# Shaping a minibinder against indole-3-glycerol-phosphate synthase

The target, a bacterial indole-3-glycerol-phosphate synthase: MNILDQILDVKRQEVGQIQNAEFGDLVEQTRSLKDALSKPEISIIAEIKMKSPSEGEILSNADPVQIAKEYESAGASAISVLTDEQFFGGSLESLAAVRKAVSIPVIRKDFIIDTKQISESVQHNADAFLLIADALDQDTLQQLMNDGKKAGLESLVEYHAEEHAEFIFVLNPDIVGINCRNLKTMTTDLSYFEKMISSLPSSSIKVAESGIHTSNDLNYVSGLGYDAALIGTSLMKTGNPGKALETFLGGIS

The starting binder, 65 residues long: MTRMEKILDYLKNDEELMENIIASIEEFLESGGSESPKFNDFMRRLLPAIREQLEEYYREFGHHH

Computed backbone of the complex, before any changes:
Amino acid sequence: MNILDQILDVKRQEVGQIQNAEFGDLVEQTRSLKDALSKPEISIIAEIKMKSPSEGEILSNADPVQIAKEYESAGASAISVLTDEQFFGGSLESLAAVRKAVSIPVIRKDFIIDTKQISESVQHNADAFLLIADALDQDTLQQLMNDGKKAGLESLVEYHAEEHAEFIFVLNPDIVGINCRNLKTMTTDLSYFEKMISSLPSSSIKVAESGIHTSNDLNYVSGLGYDAALIGTSLMKTGNPGKALETFLGGIS
Amino acid sequence: MTRMEKILDYLKNDEELMENIIASIEEFLESGGSESPKFNDFMRRLLPAIREQLEEYYREFGHHH
Repeated sequence: MNILDQILDVKRQEVGQIQNAEFGDLVEQTRSLKDALSKPEISIIAEIKMKSPSEGEILSNADPVQIAKEYESAGASAISVLTDEQFFGGSLESLAAVRKAVSIPVIRKDFIIDTKQISESVQHNADAFLLIADALDQDTLQQLMNDGKKAGLESLVEYHAEEHAEFIFVLNPDIVGINCRNLKTMTTDLSYFEKMISSLPSSSIKVAESGIHTSNDLNYVSGLGYDAALIGTSLMKTGNPGKALETFLGGIS
Repeated sequence: MTRMEKILDYLKNDEELMENIIASIEEFLESGGSESPKFNDFMRRLLPAIREQLEEYYREFGHHH
């Protein structure tokens, strides 16, 4: 059983405990992730991630609010906040606190499988949320995209396995992510970004995810035509993620 | 259901979406396609299938736009 299946088993239990399924009204006006990533230079989605299944603990006892402020000051276009507790050490409380502390869009990074989690995202002031095609059947993926739109949120539609390319092309999401981490081996391969970009919908904002460790890697995916990169582990594991992002951005062409 | 059948079912009864995806696949193929031969072959088979489905839609409901 791969790690995604293990996470989804836990997520189904978590979702079963959520009692409020109504969206409610947005507490604050959302910030457009699409607009934030629509710049001529490659944009950075800077991720706050305390641990992961592949890396173990990355940065313990960190203040997500302080990291988010530093990411924004360093030039991040958006913040990604892990809200999965068991596998990533995140929380919805961190999401809400980060959103209050910055002016750029904040993405809920979690495994969204049910509309109740979109309701949670609204209640905690997310601007956008992640959908993983590898985790969802096509009908559920489409339904959750639509539920997000009705709730005033944008979605980042991500896939790992190449088999999703045809449906995602047809689905034509506003924001599509290629994750180069193979979910069976847990390894990353930057050449996957080159392989997959020409299969992405032409009108979508194109996000490169995982495996980007250096400014040279960022320059590589920028040169391929990606609009944004989602970067977390390589910043967080330095112990000074804001400074790491500043240095990272200072090294690109 | 096959991936092709699932996509055609997704597009069923949405005239504007079928028209938009036909245009997108046409532009994709005219630009030389992707680096994936399997993806390109899929799109070459999908395009006529969507066109046929859209023509059937027109025969049943007529043009609305």

The site is mostly helical. The target's Phe167, Phe169 and Val170 form a hydrophobic patch beside acidic Glu166, with Gln138, Gln142, Ser198 and Ser199 on its flanks. All structures and outcomes here are predicted by computation, and none is measured. Each design modifies the working design, meaning the best one so far.

## The hydrophobic patch

The first design combines the replacements I7L and F28Y. The binder's Ile7, on helix 1, rests against the target's Glu166, Phe167 and Val170, while Phe28, on helix 2, meets Phe169. With both changes, the binder is predicted to hold the target far less firmly. Tyr28 still meets Phe169, but Leu7 loses Glu166. The binder's Lys6 also leaves Gln138, and Glu35 loses its backbone hydrogen bond to Ser198. Either the altered branching or the added hydroxyl could unsettle the fit.

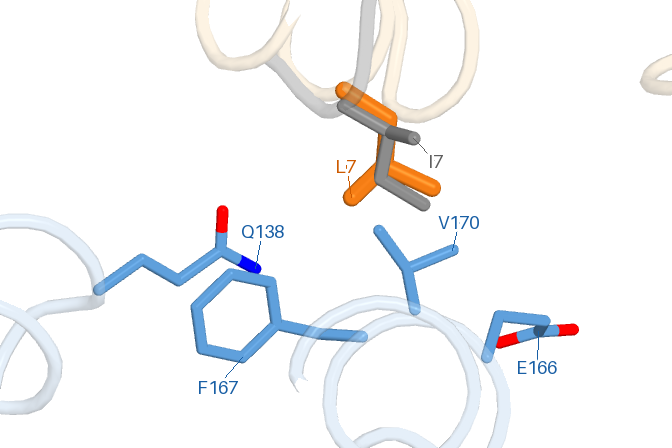
I7L near the target's Gln138, Glu166, Phe167 and Val170, with the old side chain gray, the new one orange and target residues blue. These views use one predicted model apiece and draw its polar contacts as dashes; some don't hold up in repeat predictions, and the text doesn't count them.

Next, F28Y is paired with S24N, both at helix 2 positions touching the target's Phe169. Introduced into the working design, they produce a predicted loss in binding. Both still touch Phe169, but the Glu35 hydrogen bond disappears again. Tyr28 is a suspect, being common to both designs, though it is never tested alone.

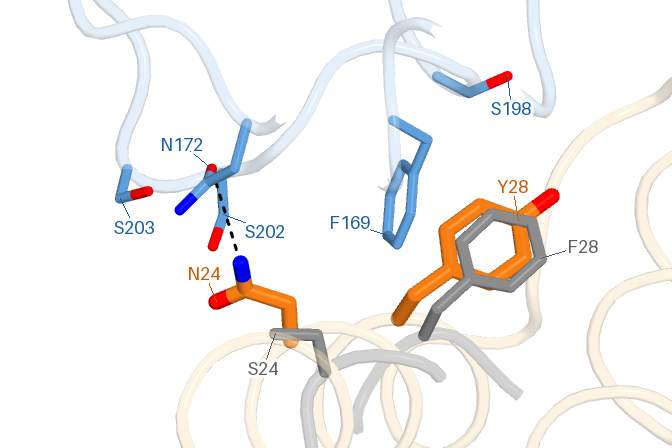
F28Y and S24N near the target's Phe169, Asn172 and Ser202.

The binder's Phe39, on helix 3, lies against the target's Ala165, Glu166, Phe169 and Ser199. Following F39I, the binder is expected to bind much more weakly. No reliable bound arrangement emerges. A shorter, branched side chain probably cannot cover the same surface as a flat ring.

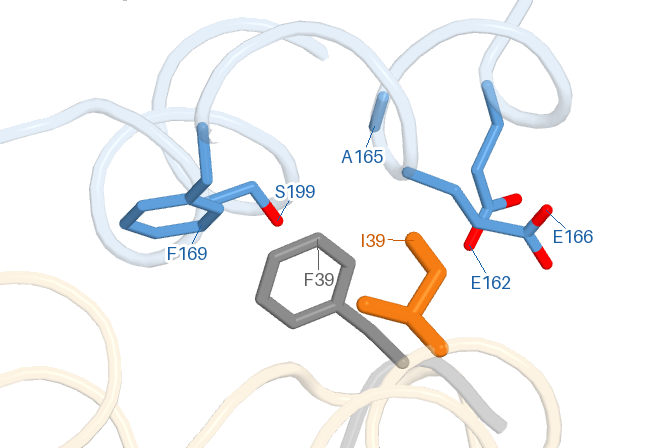
F39I beside the target's Ala165, Glu166, Phe169 and Ser199.

F39W puts a larger ring into that same spot. Predicted binding goes down sharply, again without a dependable placement. Being aromatic seems insufficient here, and size and shape probably matter too.

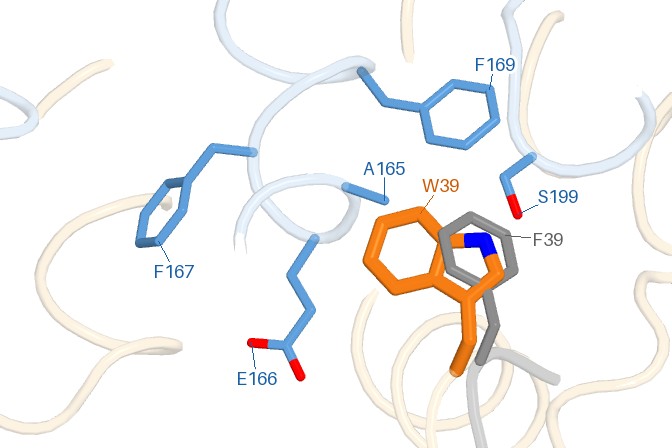
F39W beside the target's Ala165, Glu166, Phe169 and Ser199.

F42W enlarges another helix 3 residue, which leans on the target's Glu166. Carrying it, the modelled complex appears far less stable than the working design. Trp42 keeps Glu166, and helix 2 gains contacts with Phe169, Asn172 and Ser202. However, the binder's Ile7 loses Glu166 and Phe167, and Lys6 loses Gln138. The extra bulk may tilt helix 1 away.

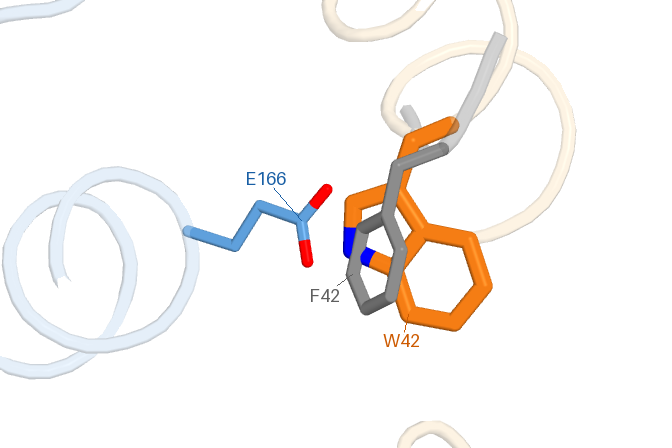
F42W beside the target's Glu166.

On helix 2, Ile21 touches the target's Val170. With I21Y, the predicted hold on the target is far weaker. The binder finds no convincing placement, perhaps because the long ring crowds this spot.

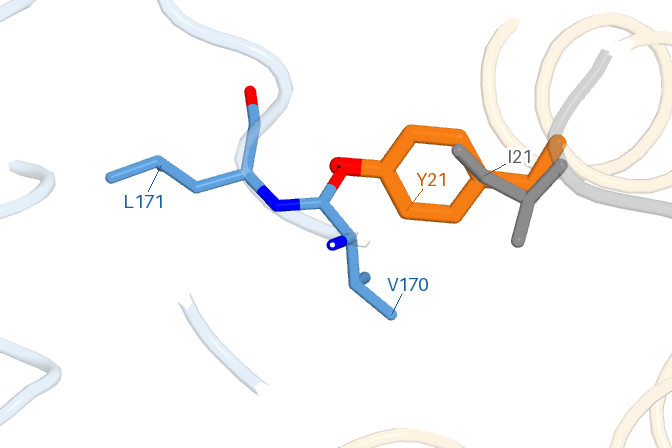
I21Y near the target's Val170 and Leu171.

The next design joins K6L, at the helix 1 contact with the target's Gln138, to F39L, at the position against Ala165, Glu166, Phe169 and Ser199. Together they produce a large loss in computed binding. The bound arrangement is again uncertain. Leu39 is the likelier cause given the other replacements there, but Leu6 may contribute.

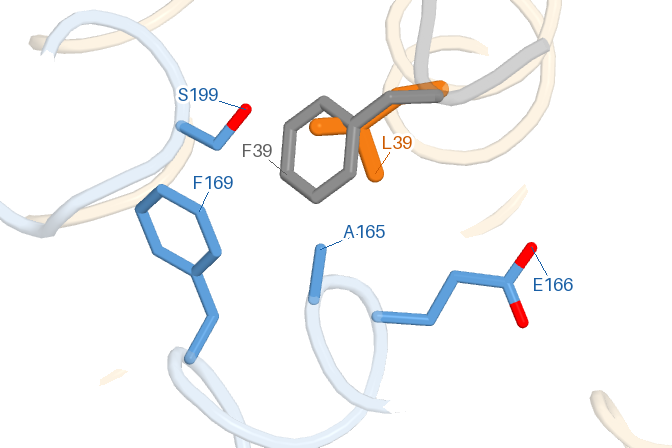
F39L beside the target's Ala165, Glu166, Phe169 and Ser199.

## The loop and the acidic edge

The binder's Ser34 sits in a loop against the target's Ser198. Following S34H, the binder is predicted to bind more weakly. His34 touches Ser198 and Ser199 and hydrogen-bonds to the Lys195 backbone, but neighboring Glu35 loses its backbone bond to Ser198. The ring may gain its contacts by displacing the loop.

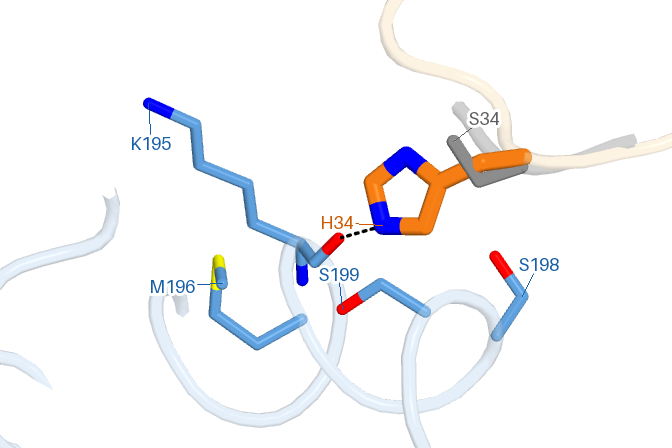
S34H near the target's Lys195, Ser198 and Ser199.

Arg3, on helix 1, forms a salt bridge with the target's Glu166, and R3K keeps its positive charge. Predicted binding goes up, so this becomes the working design. Lys3 retains the salt bridge, lies along Glu166 and adds a hydrogen bond to the Glu163 backbone. Its compact charged tip may suit this acidic corner better than arginine's broad one.

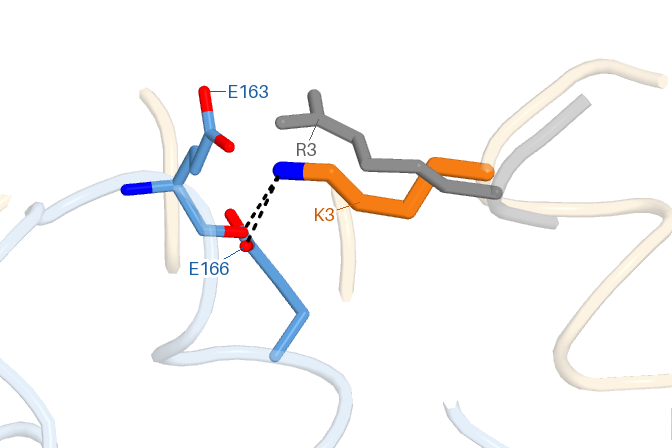
R3K beside the target's Glu163 and Glu166.

## Helices 2 and 3

L17A and S24N both alter helix 2, where Leu17 has no lasting target contact and Ser24 now only grazes the target's Phe169. Carrying the pair, the modelled complex appears more stable, and both are kept. Ala17 remains off the target, while Asn24 brushes Phe169 and Asn172. These faint contacts do not explain the gain, and neither replacement can be credited alone.

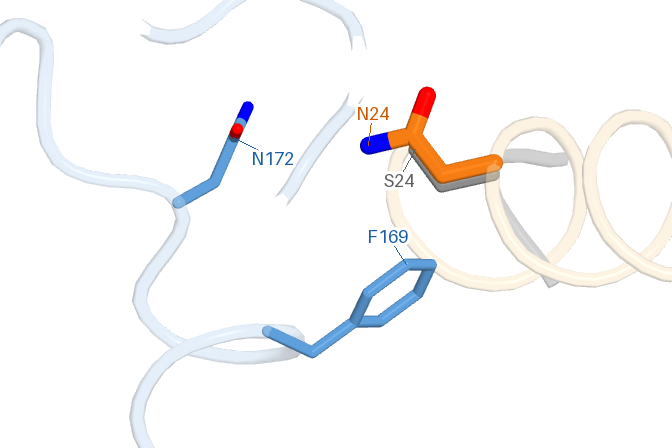
S24N near the target's Phe169 and Asn172.

F42Y adds a hydroxyl to the binder's ring against the target's Glu166. With it, the binder is predicted to hold the target less firmly. The contacts are unchanged and offer no explanation, although both tyrosine and tryptophan bring extra bulk and polarity to this position.

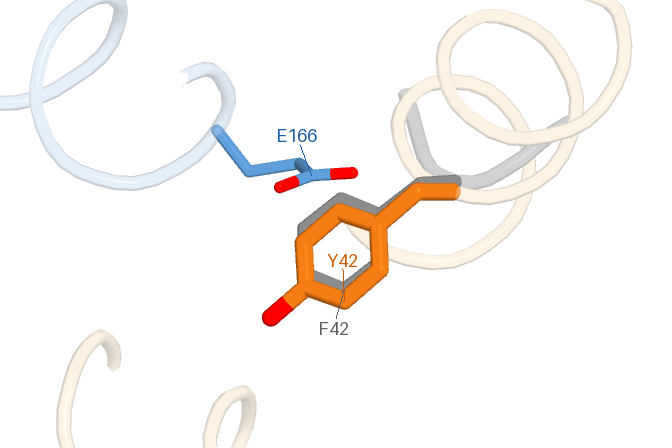
F42Y beside the target's Glu166.

The binder's Ile21 now touches the target's Phe169 as well as Val170. Introduced into the working design, I21T produces a predicted gain in binding and is carried forward. Thr21 keeps only Val170, while Asn24 settles against Phe169. A smaller branched residue may let helix 2 seat more closely, consistent with the poor result for tyrosine.

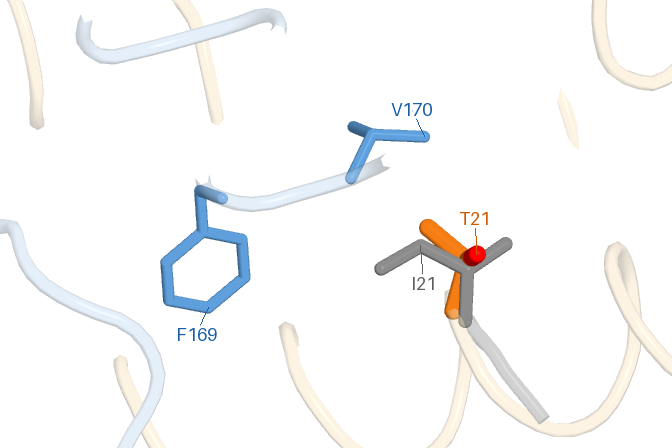
I21T beside the target's Phe169 and Val170.

## Around the rim

K3R restores arginine where Lys3 engages the target's Glu163 and Glu166, while S36D changes a loop residue with no regular target contact. Following both, the binder is expected to bind about as strongly as before, and neither is kept. Arg3 retains only the salt bridge, and the binder's Lys6, Tyr10 and Asn24 lose contacts. Meanwhile, Asp36 skims Ser199, and Ser34 hydrogen-bonds to Ser198 and Ser199. Gains in the loop may offset the losses.

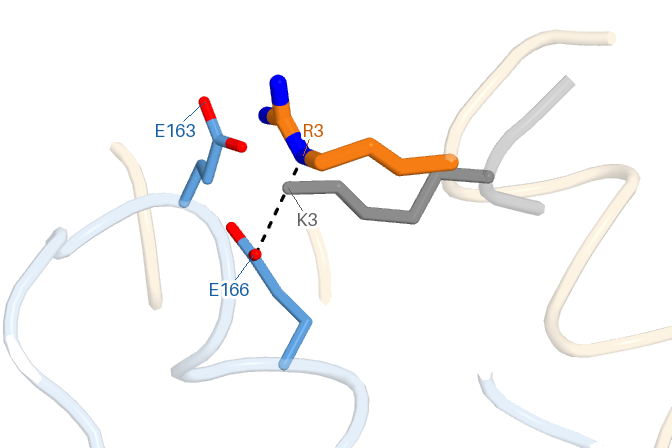
K3R beside the target's Glu163 and Glu166.

Y10T shrinks a helix 1 residue that covers the target's Gln142, Phe167, Val170 and Leu171. Predicted binding stays about level, and the working design stands. Thr10 only brushes Gln138, Asp139, Gln142 and Phe167, suggesting that tyrosine contributes less than its broad footprint implies.

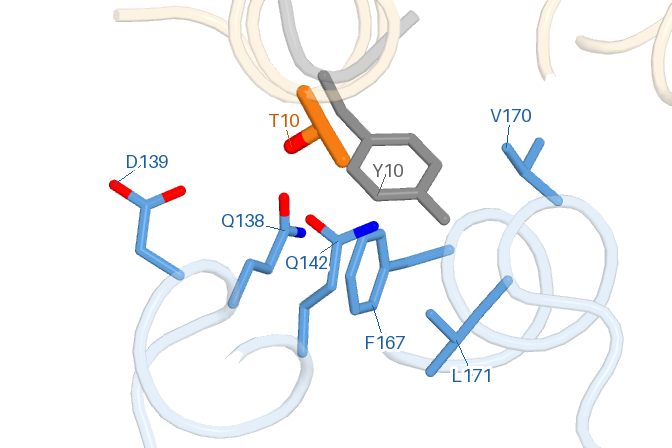
Y10T near the target's Gln138, Asp139, Gln142, Phe167, Val170 and Leu171.

Leu46, on helix 3, only just reaches the target's Val170. Carrying L46Y, the modelled complex appears less stable. Tyr46 meets Val170 more fully, but the binder's Lys6 leaves Gln138. The ring may nudge helix 1, though that lost contact alone need not be costly.

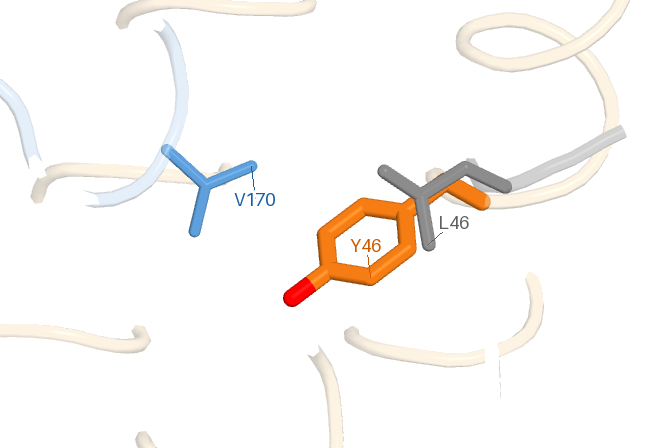
L46Y beside the target's Val170.

Y10H offers a smaller ring in place of the binder's tyrosine against Gln142, Phe167, Val170 and Leu171. With it, the predicted hold is about as firm, and Tyr10 stays. His10 touches Gln142 and Phe167 and hydrogen-bonds to Asp139 and Gln142, while Lys6 loses Gln138. Polar bonds may substitute for hydrophobic coverage here.

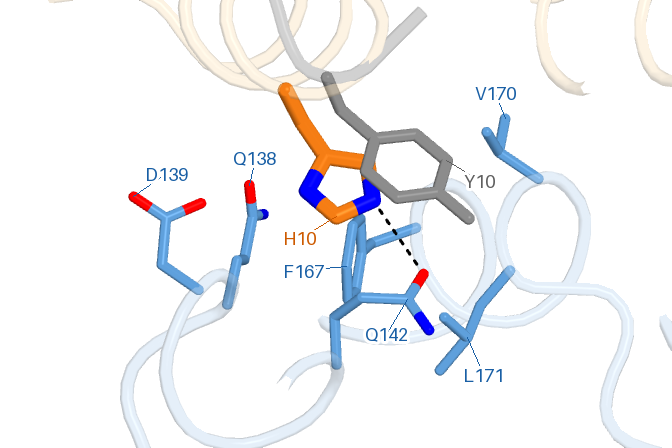
Y10H near the target's Asp139, Gln142, Phe167 and Val170.

S34D changes the loop residue now against the target's Ser198 and Ser199, and L46V shortens the one grazing Val170. Introduced together, they produce a predicted loss in binding. Asp34 hydrogen-bonds to Ser198 but gives up Ser199, and Val46 no longer reliably reaches the target. A poorer loop fit, a gap beside helix 3, or both could be responsible.

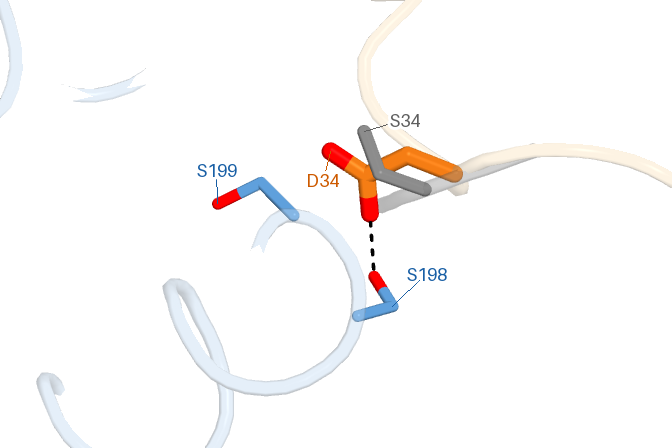
S34D beside the target's Ser198 and Ser199.

## The whole interface

The best design carries R3K, L17A, I21T and S24N. It is predicted to bind far better than the starting binder, with a confidently modelled interface.

Its sequence: MTKMEKILDYLKNDEEAMENTIANIEEFLESGGSESPKFNDFMRRLLPAIREQLEEYYREFGHHH

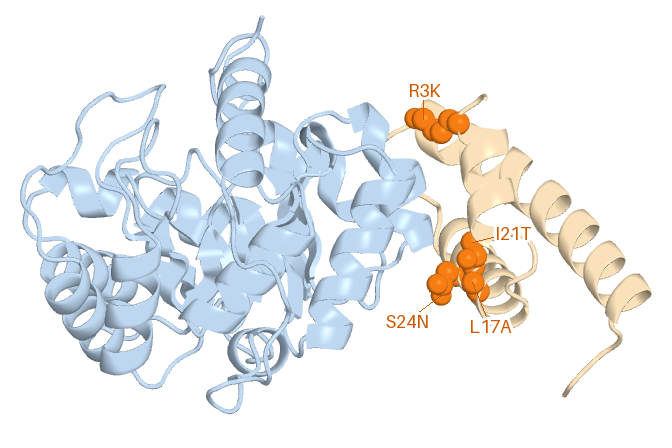
The final complex, with the target pale blue, the binder pale orange and side chains that differ from the start as orange spheres.

The predictions favor a closely fitted hydrophobic core. The binder's Phe39 covers the target's Ala165, Glu166, Phe169 and Ser199, and neither isoleucine nor tryptophan substitutes for it. Position 42 likewise prefers phenylalanine against Glu166. Ile7, Leu11, Phe28 and Met43 complete the core, although none is tested alone.

Around that core, the predictions favor lysine at binder position 3, facing the target's Glu163 and Glu166, and small, branched threonine at 21, facing Val170. Ala17 and Asn24 are supported as a pair. Serine at 34 and leucine at 46 fare better than the alternatives tried, while position 10 accepts tyrosine, histidine or threonine.

The main thing to avoid is added bulk at binder positions 21, 34, 39, 42 and 46. Even where a larger side chain brings new contacts, established ones are lost and predicted binding falls.